Design review: a helical minibinder against a PA14 domain-containing protein

The starting design was a 63-residue minibinder that laid two helices against loops and neighbouring strands of a PA14 domain-containing protein from Hyphomicrobiales. Every structure and binding outcome described here was computed rather than measured.

Target sequence: MHRRHAIIALCTLLAAPLSAAAQTPIAGLKPADPQPTADKLAAGLAVNYHFDFTTNISKLNENGKTVGAPITHLEWDMGSGKVLTSDKDDGVQAHIFGFIRFPAPGTYVFEVNSNDGVRLEIGGKKIWEDGDVHADRLSPAIPVAVPSAGLYPIKILYFERKNTATLEVFWALPGGKRSSIPADAIVHLKR

Starting design: QDVDEEFIKELIELATSMINSFLDDVENENLSPEELEALMKYYMDKFPNQLPKMLRRFREKRQ

Folding the sequences together gives this model.
Amino acid sequence: MHRRHAIIALCTLLAAPLSAAAQTPIAGLKPADPQPTADKLAAGLAVNYHFDFTTNISKLNENGKTVGAPITHLEWDMGSGKVLTSDKDDGVQAHIFGFIRFPAPGTYVFEVNSNDGVRLEIGGKKIWEDGDVHADRLSPAIPVAVPSAGLYPIKILYFERKNTATLEVFWALPGGKRSSIPADAIVHLKR
Amino acid sequence: QDVDEEFIKELIELATSMINSFLDDVENENLSPEELEALMKYYMDKFPNQLPKMLRRFREKRQ
Repeated sequence: MHRRHAIIALCTLLAAPLSAAAQTPIAGLKPADPQPTADKLAAGLAVNYHFDFTTNISKLNENGKTVGAPITHLEWDMGSGKVLTSDKDDGVQAHIFGFIRFPAPGTYVFEVNSNDGVRLEIGGKKIWEDGDVHADRLSPAIPVAVPSAGLYPIKILYFERKNTATLEVFWALPGGKRSSIPADAIVHLKR
Repeated sequence: QDVDEEFIKELIELATSMINSFLDDVENENLSPEELEALMKYYMDKFPNQLPKMLRRFREKRQ
């Protein structure tokens, strides 16, 4: 019984600091340099798949050999069906990559809902990670300081182990309310 | 008050899918009671997330 009391106390302590950290904007995002020209870009994010089970984002195979159809929106409520643009229901590991367009500098606020695990990186910075197995779990509001308008590298590592799957990424423009990320904000280098 | 047969069918299919996933996980495994409890919680947590989404889709479809 002593172990369970210590475990409960430790979990309670860890919950409080996360709320405080969410108010400090993530900074140091680096825009694409050079900025890709429109003739080199295609709509949506590129994706590579690896088909095997994992229980943690740290063990995700980023070098999957299956090229999927582009990810043309970032709000995926997949139920127990096929995961993203893959033809698989289960054991899907996705490396999603390309560029996100910020229309203006300022503080954006991101929210990520995932089932199972996810890591979001923008401009070389980790924005969010919730990398173990779990049902739908929404991140806190994550303020992100964007230094200039334009294209920024984006990487989303995502996996779903079994059954239902969810991947949703929302933003709020500076001074705005939470909204969908529009389809024309996500692009990738033609493959 | 007719309960939409299509909604009930989707609900049953989801529950069946989760039961089958759980049984597949335990097949030929010697799981401890703690591991079984964690696995059950994993699937049990996923089901409630889906019910409001299914109800919302059904209301929208009937419009």

On binder helix 1, S17, M18 and S21 gathered around target N163, while D24 and D25 formed salt bridges with target K162, and D25 also with R161. On helix 2, Y42 and K46 engaged target D116 and the nearby loops, and K53 and R57 paired with target D77.

1. The first mutant combined K9E, Y43F and R59E. Y43 had packed against target N163, while K9 and R59 had no stable contacts. The predicted effect on binding was strongly negative, and no reliable binding mode emerged. Two charge reversals and the loss of a hydroxyl came together, so the cause could not be singled out.

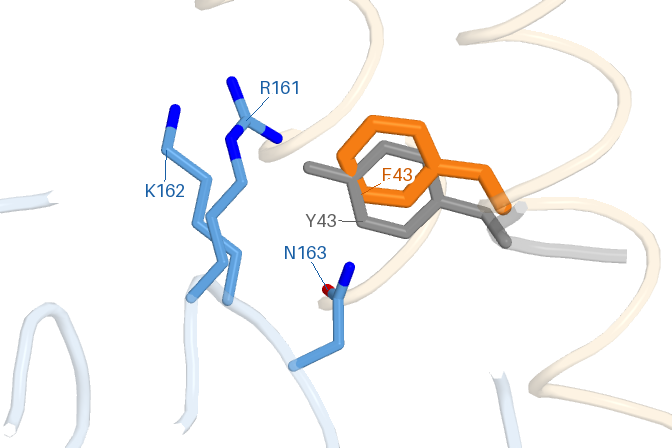
Y43F near target R161, K162 and N163, with the old side chain gray, the new one orange and target residues blue. These views use one predicted model apiece and draw its polar contacts as dashes; the text counts only contacts that most of the models share.

2. Q50R replaced a helix 2 glutamine that rested on target T164. Predicted binding was diminished by it. The arginine kept that contact and added a salt bridge to target D77, but binder K53 lost its hydrogen bond to target T166. Another positive side chain at D77 may have disturbed the lysine already there.

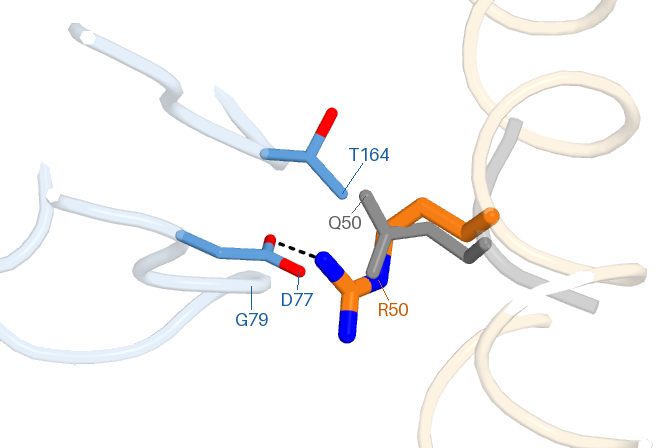
Q50R near target D77, G79 and T164.

3. This mutant carried K46E, Q50V and R57Y. K46 had formed a salt bridge with target D116, packed on A135 and hydrogen-bonded to N115 and the backbone of K162 and T164. Q50 had touched target T164, and R57 had paired with D77. Computed binding went down sharply, leaving the binder without a dependable placement. Reversing the charge facing D116 was a plausible cause, though the edits were not separated.

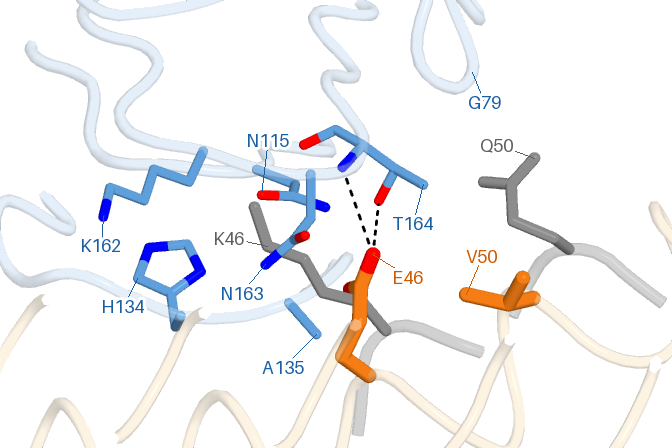
K46E and Q50V near target G79, N115, H134, A135 and K162 to T164.

4. K53I changed a lysine that bridged target D77 and D136 and hydrogen-bonded to T166. Its predicted effect on binding was strongly negative, with no convincing complex. Isoleucine is short, branched and uncharged, so it probably left both carboxylates without their shared partner.

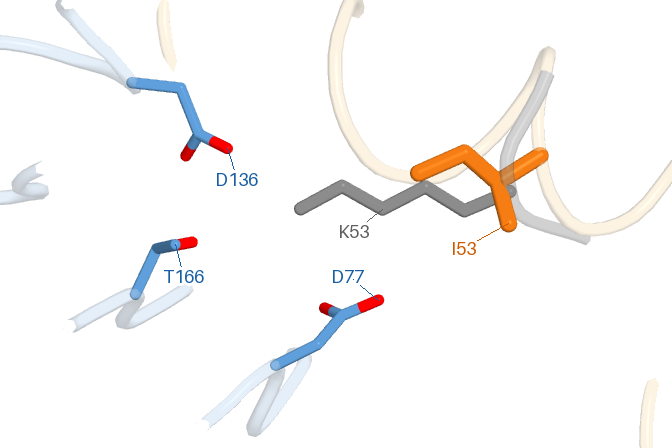
K53I, overlaid on the earlier pose, near target D77, D136 and T166.

5. Q1M, Y43M and N49S were examined together. Q1 had no lasting contact, Y43 lay against target N163, and N49 packed on target D136 and hydrogen-bonded to its backbone. Modelled binding was greatly diminished, and the binder's position became uncertain. Losing the ring at 43 or shortening residue 49 could each have removed support.

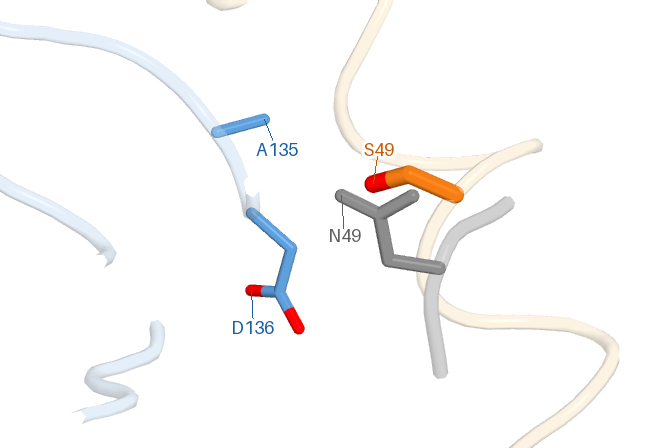
N49S near target A135 and D136.

6. L14F enlarged a helix 1 leucine that only grazed target S80, N163 and T164. Predicted binding went down. The ring packed on T164 and binder K46 gained contact with N163, but binder S17 lost both hydrogen bonds to N163. The extra bulk seemed to trade well-placed polar contacts for less useful packing.

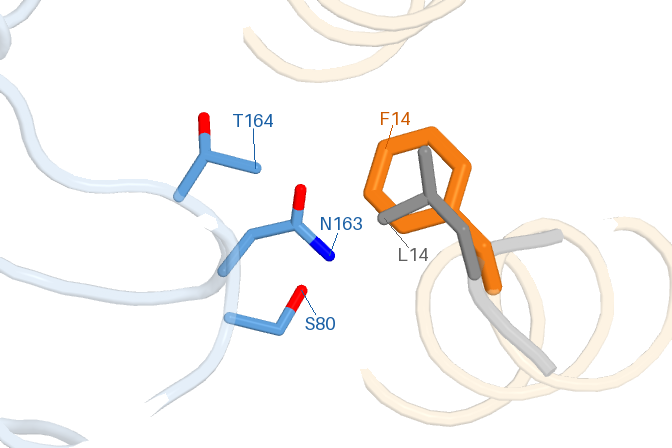
L14F near target S80, N163 and T164.

7. The next mutant combined D24A, D25N and L39A. Both aspartates had paired with target K162, D25 also with R161, and L39 had brushed R161. The computed effect on binding was strongly negative, and no trustworthy docking remained. Neutralising both acids opposite this basic loop was the likeliest explanation, although L39A may have contributed.

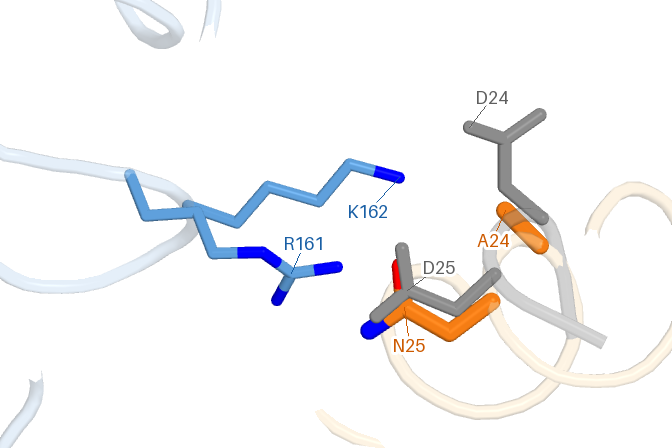
D24A and D25N, overlaid on the earlier pose, near target R161 and K162.

8. Y42F removed the hydroxyl from a tyrosine that packed on target D116, V133 and R161 and hydrogen-bonded to D116 and the K162 backbone. Predicted binding was greatly diminished by it, and the complex could not be modelled reliably. Since the ring was retained, the result suggested that this site needed a hydrogen-bonding group as well as aromatic packing.

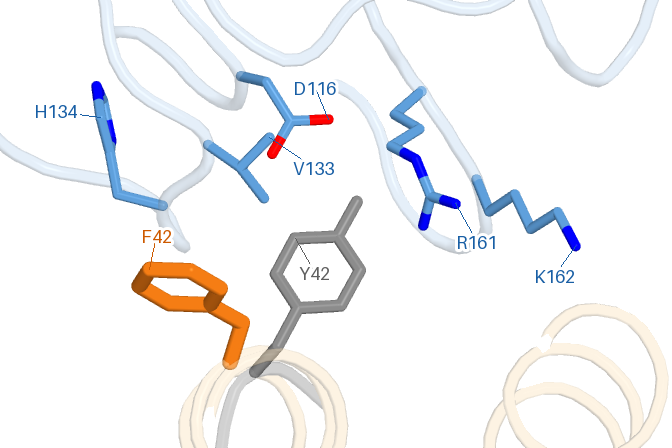
Y42F near target D116, V133, H134, R161 and K162.

9. M18Q made a polar residue of the methionine lying against target N163. Modelled binding went down. The glutamine kept the packing and added a hydrogen bond to N163, which binder K46 now also touched. As with L14F, however, binder S17 lost both its bonds to N163, and the new bond apparently did not compensate.

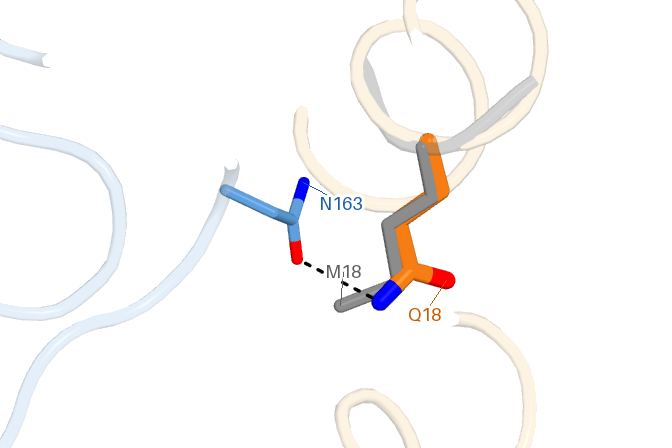
M18Q beside target N163, with the old binder overlaid on the new pose.

10. Y43F, P48I and Q50E came together on helix 2. Y43 had touched target N163, Q50 had touched T164, and P48 had no stable contact. The predicted effect on binding was strongly positive, and this mutant became the running best, carrying all three edits forward. F43 packed on target K162, I48 made no steady contact, and E50 stayed on T164 despite the like charge of nearby target D77. Binder Y42 gained packing on target H134, while Y42 and N49 lost their hydrogen bonds to the target backbone. These contacts did not readily explain the gain. Replacing a proline may have steadied the helix, but no edit could be credited alone, and Y43F had also been part of the unfavourable first mutant.

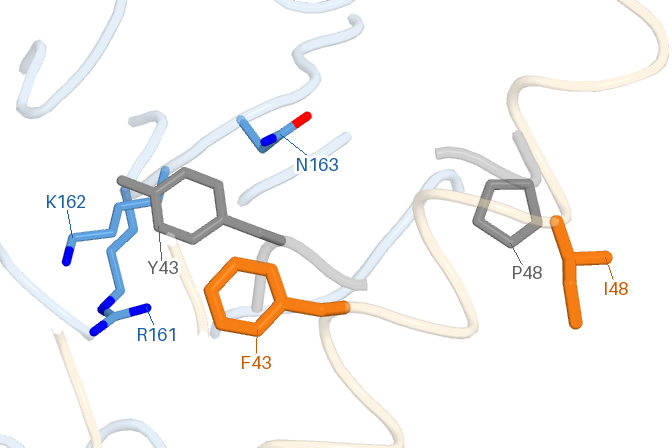
Y43F and P48I near target R161, K162 and N163.

11. M18N, E29W and K46Q were made on the new running best. M18 had packed on target N163, the loop residue E29 had formed a salt bridge with target R4, and K46 had held its network around target D116. Computed binding was greatly diminished, with no credible arrangement of the two chains. As in mutant 3, the charge at 46 was gone, which suggested a shared cause without isolating it.

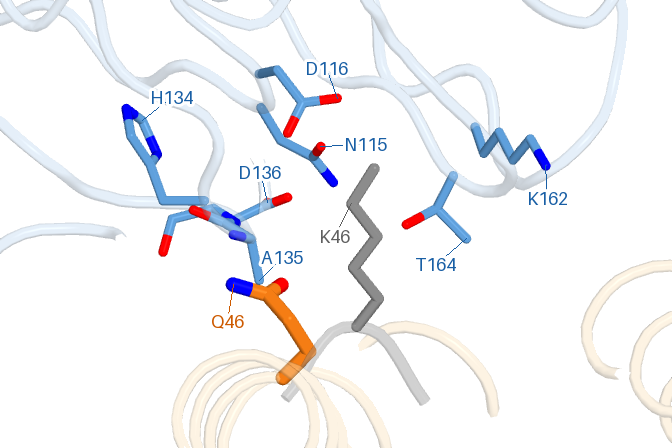
K46Q, overlaid on the earlier pose, near target N115, D116, H134 to D136, K162 and T164.

12. Q1M was tried alone, at a terminal residue with no steady target contact. Predicted binding stayed about the same, and the edit was not kept. The methionine also found no partner, and binder E29 stopped packing on target R4 at little apparent cost. This hinted that the other two edits had caused the loss in mutant 5.

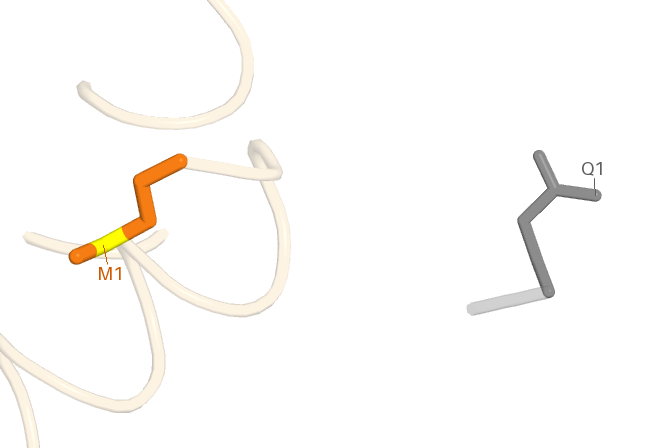
Q1M, with the old binder overlaid on the new pose and no target residue close enough to draw.

13. Y42W enlarged the tyrosine that now hydrogen-bonded to target D116 and packed on D116, V133 and H134. The modelled effect on binding was strongly negative. Tryptophan kept a hydrogen bond to D116 and packed on target V133, H134, R161 and K162. Elsewhere, binder S17 lost a hydrogen bond to target N163, F43 lost its packing on K162, and E29 its packing on R4. Taken with Y42F, this suggested that the site required both tyrosine's polar tip and its size.

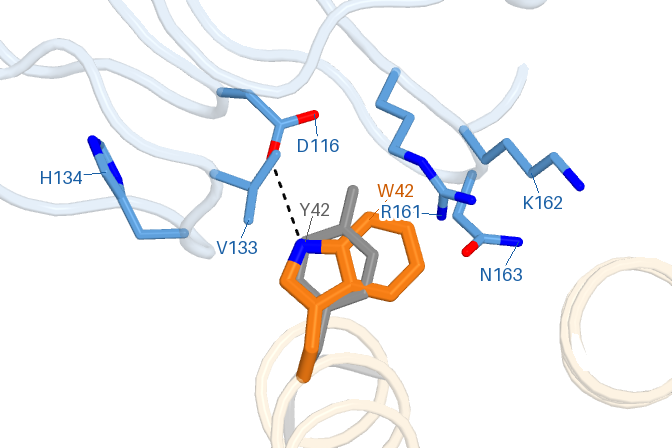
Y42W near target D116, V133, H134 and R161 to N163.

14. P52G replaced a helix 2 proline with no stable target contact. Predicted binding was enhanced by it, and the mutant became the running best. The glycine made no steady contact either, but binder Y42 regained its hydrogen bond to the target K162 backbone, while E29 ceased packing on target R4. Glycine is a poor helix former, yet it restores the backbone NH that proline lacks and may have let the helix settle better.

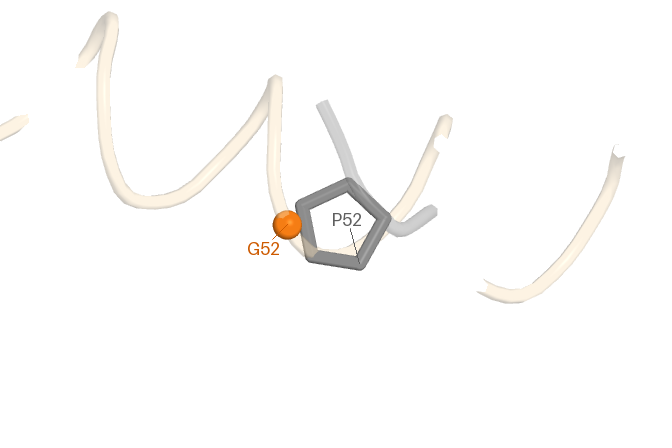
P52G, with no target residue close enough to draw.

15. E37A removed a helix 2 charge that had no lasting target partner. Computed binding stayed about level, and the edit was not kept. Alanine made no steady contact either, consistent with a position outside the interface.

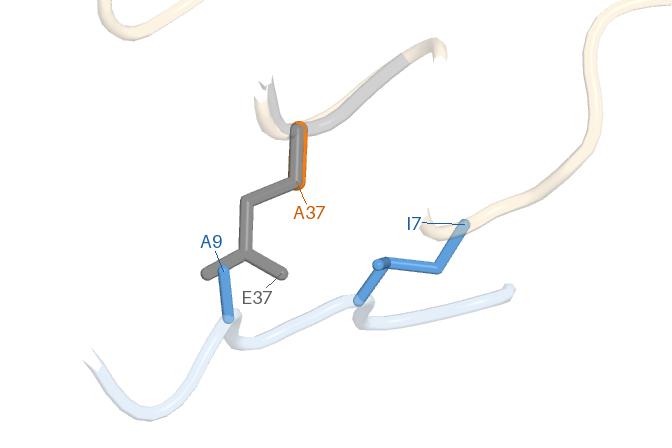
E37A near target I7 and A9, with the old binder overlaid on the new pose.

The best design overall was mutant 14, carrying Y43F, P48I, Q50E and P52G. It was predicted to bind far better than the start, through a confidently modelled interface.

Final design: QDVDEEFIKELIELATSMINSFLDDVENENLSPEELEALMKYFMDKFINELGKMLRRFREKRQ

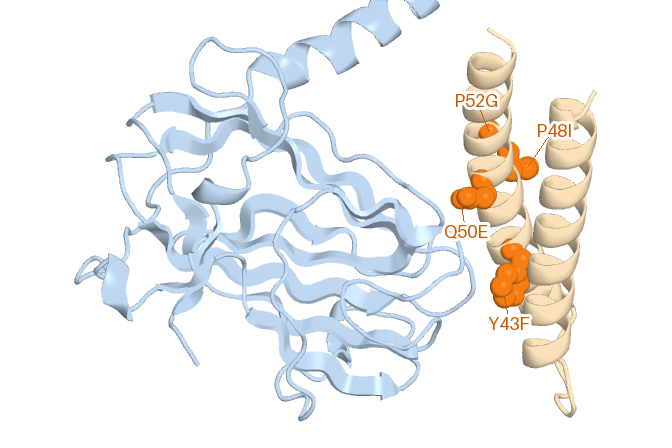
The final complex, with the target pale blue, the binder pale orange and side chains that differ from the start as orange spheres.

Against this target, the predictions favoured a binder that matched its charged patches: K46 facing target D116, K53 between target D77 and D136, and acids at 24 and 25 facing target R161 and K162. Single edits supported K53 directly, whereas the evidence for the others came from combined edits. Position 42 favoured tyrosine over both phenylalanine and tryptophan. Target N163 was best served by small hydroxyl side chains at 17 and 21, with methionine packing at 18. The best model also had F43 on target K162, E50 on target T164 and no proline at 48 or 52. The predictions argued against a bulky ring at 14, glutamine at 18 and arginine at 50, each of which gained a contact while costing an existing hydrogen bond.